The target is a DUF2835 family protein from unclassified Desulfuromonas.

Target sequence: MPRCHFSLHLDRQQFLRYYQGQVQQILVTTEEGMRVQFPAAHLRPFLSERGIQGRFALHYEEGGKLVRLERIV

Starting antibody Fv, with VH and VL each numbered sequentially: VH: QVQLKESGPGLVAPSQSLSITCTVSGLLLENDLWNWVRQPPGKGLEWLGMIRSSGTKNYNSTLKSRLSISKDNSKSQIFLKMNSLQTIDDARYYCVRDGEFGVGFEYWGQGTLVTVSA VL: QAVVTQESALTTSPGETVTLTCRSSTGAIKHTTVVNWVQEKPDHLFTGLIGATSNRAPGVPARFSGSLIGDKAALTITGAQTEDEAIYFCALNLGKESVFGGGTKLTVL

Structure prediction before any mutation:
């Protein structure tokens, strides 16, 4: 199953702007240098007092459909 | 107010190199990804490449052997160098910065016209 | 190299809804594909309107919206105004590169 990795560092206020419906998709640059987007709602399980912090794996089907988002560290 | 201003040579002889400087002024938001884009006379837009604040670079694969993008953070400048120019490289060249929250190509300079002639 | 195709020209009237489309030669635009929309006004006045398919830039009027429709990306202007007369480009992030469409000249009469 294809996957890619990215790092994300958003404080709570930055993330809330995505979540409150003004910004629906989040754009990341993968470690391979690709620009990809996915629904910001997939980040909700990872929200803490420090916002969204970590390195993530984005798992998708070969057709590009998102399967899941996983925090690695 | 954010401003991007390109400064280039105007006229370049065939087979010579082009160097353009983009000077950035004003308060910019957290996104610091800079693009170079060109528009040949009467034609559409062509993306040339980008540089992030981290130094990561990506180039248009059809042109990458002739392109070099760099920056000097202390001078708030981004640079484009393009080698081996021919008349097909006639265009207005733009420095373009991404905006916040995934809005690509949000802030544009006025562009600088480059003409390649013998 | 991928080719991104847009309508060359569209005409609308004030108050009408108009939709501009953006198609990739590589096939249906995927939900993970970053889509940007850029407006060009005279003389060479460019500004980004929408990124990540549907995120409006600050200050962009709510009448502008972006979406995927079928295999294409779309920019919809709901209640077009005379100042919306401009050339509109889409750009797709395909792999590590961005590819612009040819642009759509929108006329508002």
């Amino acid at each position: 199953m294809p996957r890619c990795h990215f790092s994300l560092h958003l404080d709570r206020q930055q993330f809330l702007r995505y979540y409150q419906g003004q910004v629906q998709q989040i754009l990341v640059t993968t470690e391979e240098g690709m620009r990809v987007q996915f629904p910001a709602a997939h980040l909700r399980p990872f929200l803490s007092e420090r916002g969204i912090q970590g390195r993530f794996a984005l798992h998708y089907e070969e057709g590009g459909k998102l399967v899941r988002l996983e925090r690695i560290v | 107010q954010v401003q991007l201003k390109e400064s280039g040579p105007g006229l370049v002889a065939p087979s010579q190199s082009l160097s353009i400087t983009c000077t950035v002024s004003g308060l910019l938001l957290e996104n610091d990804l800079w693009n170079w884009v060109r528009q040949p006379p009467g034609k559409g837009l062509e993306w040339l490449g980008m540089i992030r604040s981290s130094g990561t670079k990506n180039y248009n694969s059809t042109l990458k052997s002739r392109l070099s993008i760099s920056k000097d953070n202390s001078k708030s400048q981004i640079f484009l160098k393009m080698n081996s120019l021919q008349t097909i490289d006639d265009a207005r060249y733009y420095c373009v910065r991404d905006g916040e929250f995934g809005v690509g190509f949000e802030y544009w300079g006025q562009g600088t016209l480059v003409t390649v002639s013998a | 190299q991928a080719v991104v195709t847009q309508e060359s020209a569209l005409t609308t009237s004030p108050g009408e809804t108009v939709t501009l489309t953006c198609r990739s030669s590589t096939g249906a635009i995927k939900h993970t594909t970053v889509v940007n929309w850029v407006q060009e006004k005279p003389d060479h006045l460019f500004t980004g309107l929408i990124g990540a398919t549907s995120n409006r830039a600050p200050g962009v009027p709510a009448r502008f919206s972006g979406s995927l429709i079928g295999d294409k990306a779309a920019l919809t202007i709901t209640g077009a105004q005379t100042e919306d007369e401009a050339i509109y480009f889409c750009a797709l992030n395909l792999g590590k590169e961005s590819v612009f469409g040819g642009g759509t000249k929108l006329t508002v009469l």

However plausible they look, the structures and binding effects described here are computed, and none has been measured.

Round 1 tries VH G102->D, and the predicted verdict is stabilizing for binding. The glycine, in CDR-H3, only grazes target L27. The aspartate rests against L27 and hydrogen-bonds to its backbone and to target Y18, while neighbouring VH F101 loses its contact with Y18. A short side chain that accepts hydrogen bonds seems to gain more here than the lost packing costs. This design becomes the template, the best so far and the base for further mutations.

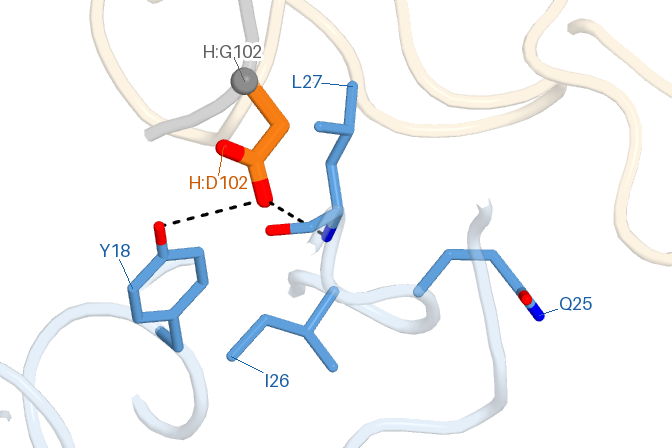
VH G102->D, with the old residue in gray, the new side chain in orange and target Y18, Q25, I26 and L27 in blue. In every panel, a dashed line is a polar contact in that particular model; the text counts only contacts that most of the models share.

Under the VL G95->L variant of round 2, interaction with the target is expected to be essentially unaffected. The CDR-L3 glycine lies at the fringe of target M34 and R35, and leucine merely brushes M34. The added hydrophobic bulk apparently finds little to bury itself against, and the template stays as it is.

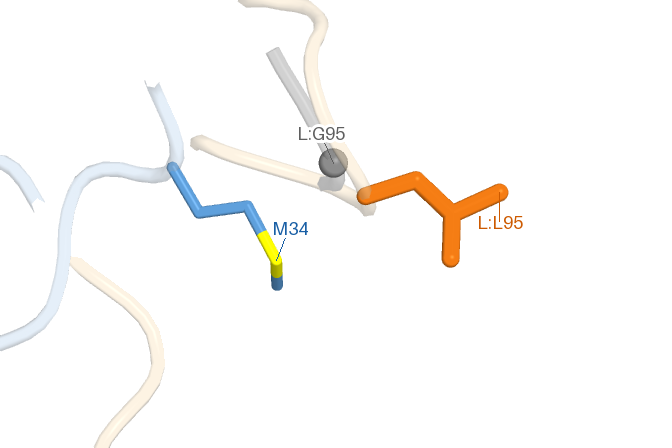
VL G95->L beside target M34.

Computed for VL N93->Q in round 3: about the same binding to the target. This CDR-L3 asparagine hardly reaches target R35, whereas the longer glutamine lies against it and forms a hydrogen bond. However, the positive charge of VH R52 now sits close to R35, and repulsion may cancel the gain. The mutation is not adopted in this round.

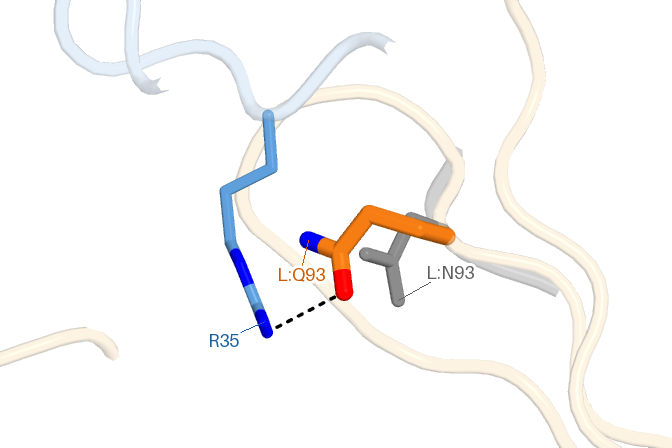
VL N93->Q beside target R35.

In round 4, VH N58->D with VL K96->F is predicted to make the binder inferior to the template. In CDR-H2, the asparagine's faint contact with target G33 gives way to an aspartate with no steady partner. In CDR-L3, phenylalanine lies along target E32, G33 and M34 but loses the lysine's hydrogen bond to the E32 backbone. VH F101 also regains target Y18. The extra packing may not repay the lost bond, though either mutation could be responsible. Both are dropped.

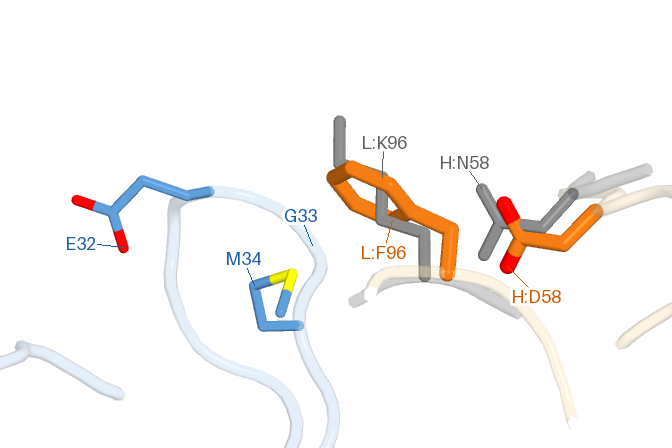
VL K96->F and VH N58->D, with target E32, G33 and M34.

Round 5 tries VH L33->M, and the modelled verdict is neutral for binding. The flexible methionine in CDR-H1 settles against target R35, which the leucine only skims. That closer fit brings no clear benefit, so the template keeps leucine.

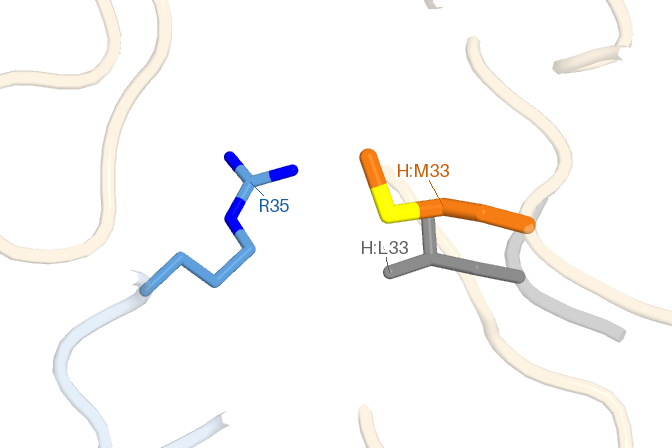
VH L33->M beside target R35.

Under VL T32->I in round 6, interaction with the target is predicted to be favoured. The CDR-L1 threonine already pairs backbone to backbone with target Q37 and touches target G64. Isoleucine keeps both contacts, reaches target V36 and Y60, and adds a main-chain hydrogen bond with G64, although VL H31 no longer leans on that glycine. The larger, nonpolar side chain probably suits the hydrophobic surface of the valine and the tyrosine ring. The mutation joins the template.

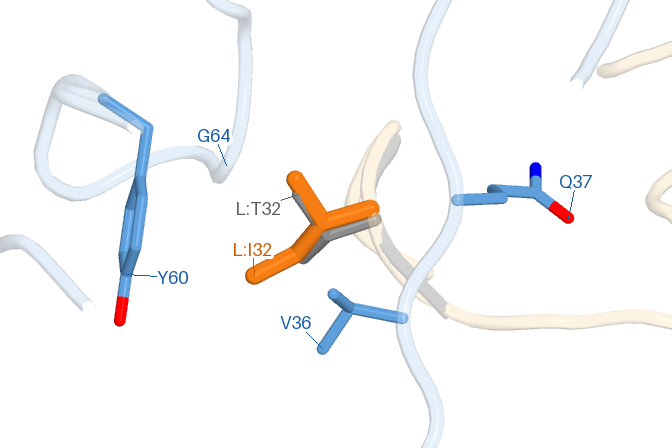
VL T32->I among target V36, Q37, Y60 and G64.

Computed for VL G95->S in round 7: essentially unaltered binding. Like glycine, serine makes only marginal contact with target M34 and R35. Nearby VL N93 gains a hydrogen bond to R35, without evident benefit. Neither side chain tried at this position engages the target closely, and glycine stays.

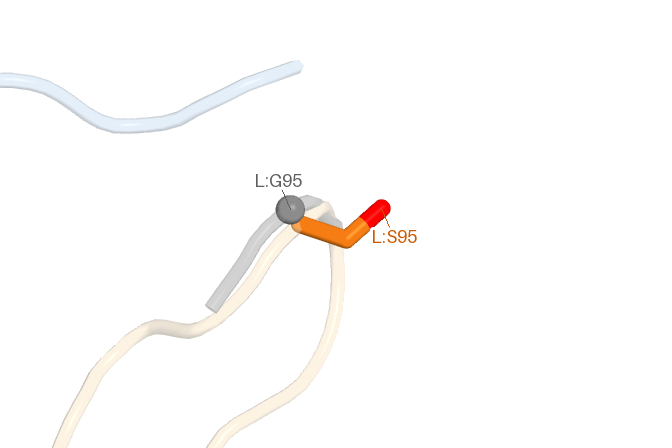
VL G95->S, with no target residue near enough to be drawn.

In round 8, VH L33->I with VL H31->S leaves the binder inferior to the template in predicted binding. In this template VH L33 rests against target R35, and isoleucine, which branches closer to the backbone, largely gives up that contact. In CDR-L1, serine keeps the histidine's main-chain hydrogen bond to target Q37 but trades contact with target K65 for a hydrogen bond to the target G64 backbone. Meanwhile VL I32 loses its own bond to G64. Either disturbance could account for the decline, and neither mutation is kept.

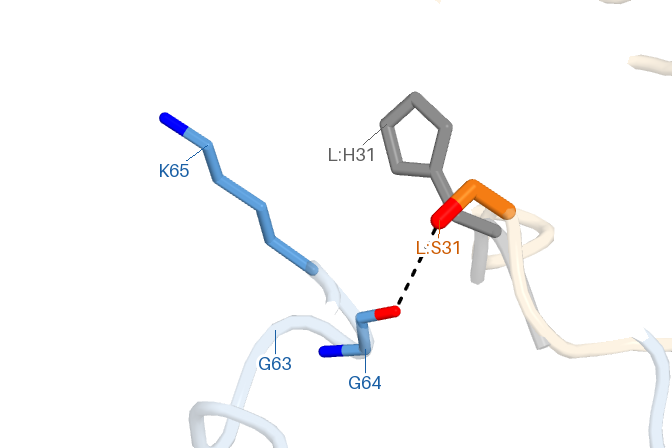
VL H31->S beside target G63, G64 and K65.

Round 9 tries VH D102->P, and the computed verdict is destabilizing for binding. The hydrogen bonds to target Y18 and the L27 backbone disappear, along with the packing against L27, leaving a glancing contact with target Q25. Proline's side chain cannot make those bonds, and its ring may also constrain CDR-H3 unfavourably. The aspartate stays.

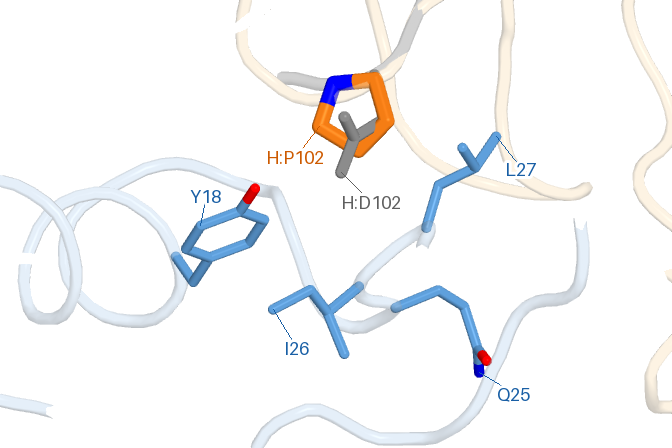
VH D102->P with target Y18, Q25, I26 and L27.

Under round 10's pairing of VH R52->L and VL N93->Q, interaction with the target is expected to be favoured. The CDR-H2 arginine's hydrogen bond to target T29 is lost, and leucine sits only loosely near T29 and target R35. The glutamine lies against R35, as the asparagine does in the template. The gains appear elsewhere: VH M50 meets R35, VL G95 pairs with its backbone, and VL K96 contacts target M34. Removing a positive charge near R35 plausibly lets these loops close in. That fits the neutral result for the glutamine alone in round 3, but the leucine is never tested alone, so the credit belongs to the pair. Both enter the template.

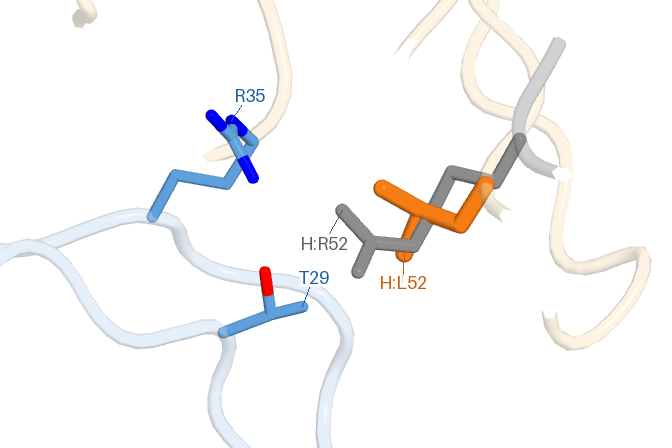
VH R52->L beside target T29 and R35.

Computed for VH F101->G with VH D102->L in round 11: weaker binding to the target. Glycine gives up the aromatic ring's contacts with target R17 and V23 and just skirts target Q25, I26 and L27. Leucine reaches target Y18 and V23 but cannot replace the aspartate's hydrogen bonds. The backbone bond between VL G95 and target R35 goes too. CDR-H3 appears to lose both shape and polar anchoring, in shares that cannot be separated, and the template is unchanged.

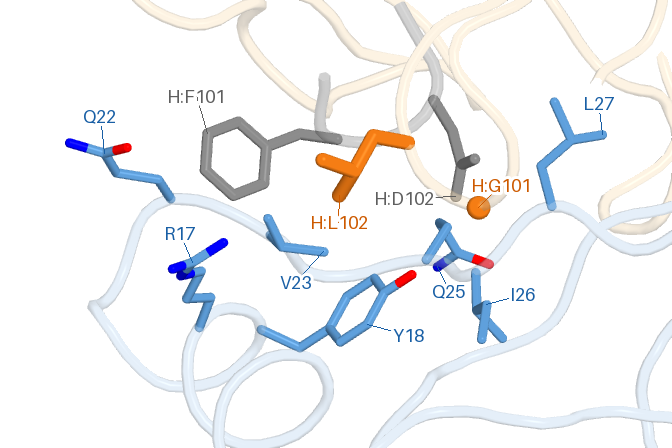
VH F101->G and VH D102->L, with target R17, Y18, Q22, V23, Q25, I26 and L27.

In round 12, VH L33->I with VL T53->S is modelled as inferior to the template at binding the target. Leucine and isoleucine both make only slight contact with target R35 here, and the CDR-L2 serine keeps the threonine's hydrogen bond to target Q37. Elsewhere, VH E100 gains a salt bridge with target R17 and VL K30 loses contact with target G64. These contacts do not clearly explain the result. The pair is discarded.

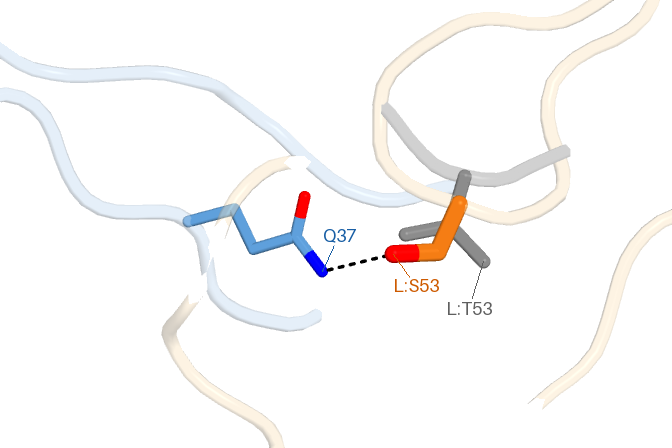
VL T53->S beside target Q37.

Round 13 tries VH F101->M, with a predicted verdict of neutral for binding. Methionine maintains the contact with target R17 and exchanges target V23 for Y18. This suggests that a large nonpolar side chain can serve here without being aromatic. The template retains phenylalanine.

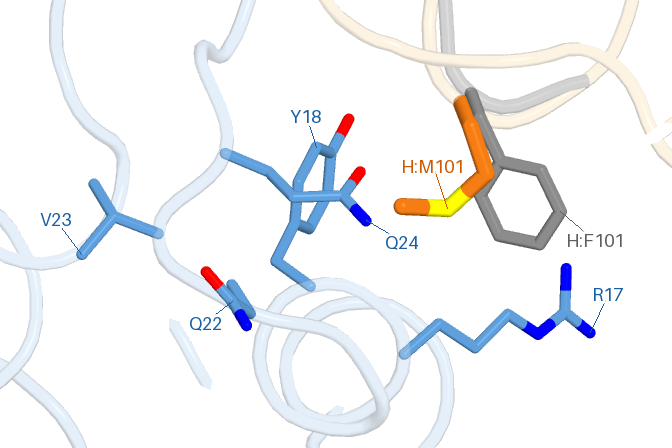
VH F101->M with target R17, Y18, Q22, V23 and Q24.

Under VH D102->G with VL T33->G in round 14, interaction with the target is predicted to be strongly disfavoured. The first mutation undoes round 1, removing the hydrogen bonds to target Y18 and L27. In CDR-L1, both position 33 and VL H31 lose their main-chain bonds to target Q37, perhaps because glycine loosens the loop. VH M50 and VL G95 also lose their hold on target R35. New contacts form between VH E100 and target R17, VL V34 and R35, and VL A52 and Q37, but apparently cannot offset damage to several anchors at once. Neither mutation is carried forward.

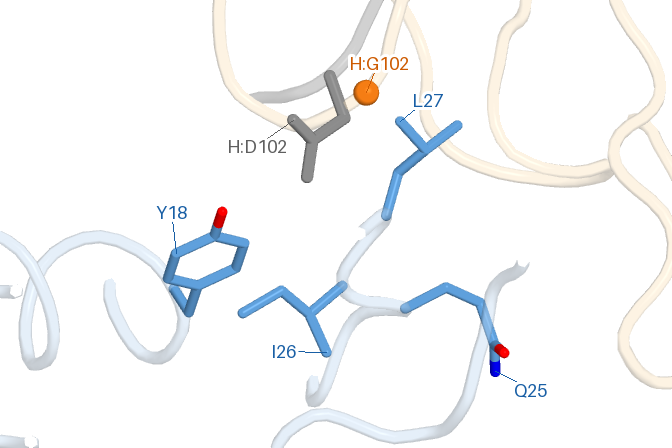
VH D102->G with target Y18, Q25, I26 and L27.

Computed for VH F101->E with VL K96->R in round 15: weaker binding to the target. Glutamate forms a salt bridge with target R17 in place of the ring's packing against R17 and target V23. Arginine preserves the lysine's hydrogen bond to the target E32 backbone and its contact with M34, but loses G33. A salt bridge that must compete with water may be a poor exchange for nonpolar packing, although the arginine could also contribute. The template stands.

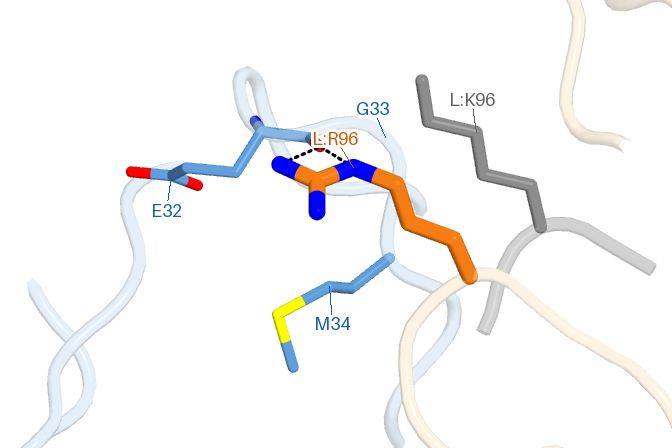
VL K96->R beside target E32, G33 and M34.

The best design overall is the template from round 10, carrying VH R52->L, VH G102->D, VL T32->I and VL N93->Q. Its predicted binding is far better than that of the starting design, and its interface is modelled with moderate confidence.

Final sequence: VH: QVQLKESGPGLVAPSQSLSITCTVSGLLLENDLWNWVRQPPGKGLEWLGMILSSGTKNYNSTLKSRLSISKDNSKSQIFLKMNSLQTIDDARYYCVRDGEFDVGFEYWGQGTLVTVSA VL: QAVVTQESALTTSPGETVTLTCRSSTGAIKHITVVNWVQEKPDHLFTGLIGATSNRAPGVPARFSGSLIGDKAALTITGAQTEDEAIYFCALQLGKESVFGGGTKLTVL

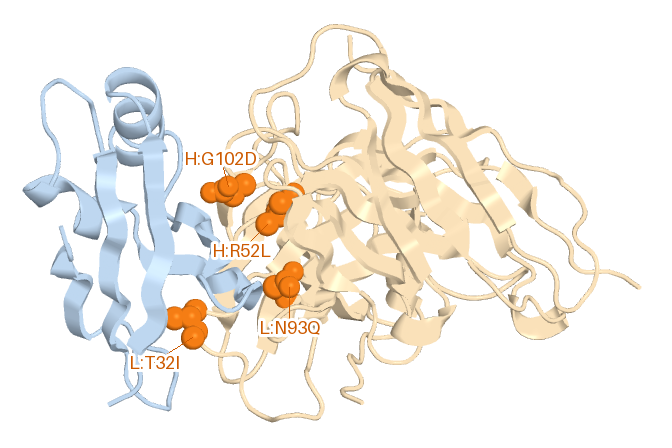
The final complex, with the target in pale blue, the binder in pale orange and the side chains that differ from the start as orange spheres.

The predictions favour a binder that holds the target strand from M34 to Q37 with its VL loops and the Y18 and L27 patch with CDR-H3. The clearest preferences, each shown by a single mutation, are a hydrogen-bonding aspartate at VH 102 and a hydrophobic isoleucine at VL 32, against target V36 and Y60. VH 101 appears to want nonpolar bulk, whether phenylalanine or methionine. Target Q37 is held by the backbone of VL 31 to 33 and by VL T53. Around target R35, the favoured arrangement keeps the salt bridge from VH D98 and combines an uncharged leucine at VH 52 with glutamine at VL 93.

The predictions argue against proline or glycine at VH 102, and show no gain from leucine or serine at VL 95 or methionine at VH 33. Other warnings come only from paired mutations and are less certain. In VH they concern isoleucine at 33, aspartate at 58, glycine or glutamate at 101 and leucine at 102. In VL they concern serine at 31 or 53, glycine at 33, and replacing the lysine at 96 that bonds to the backbone of target E32.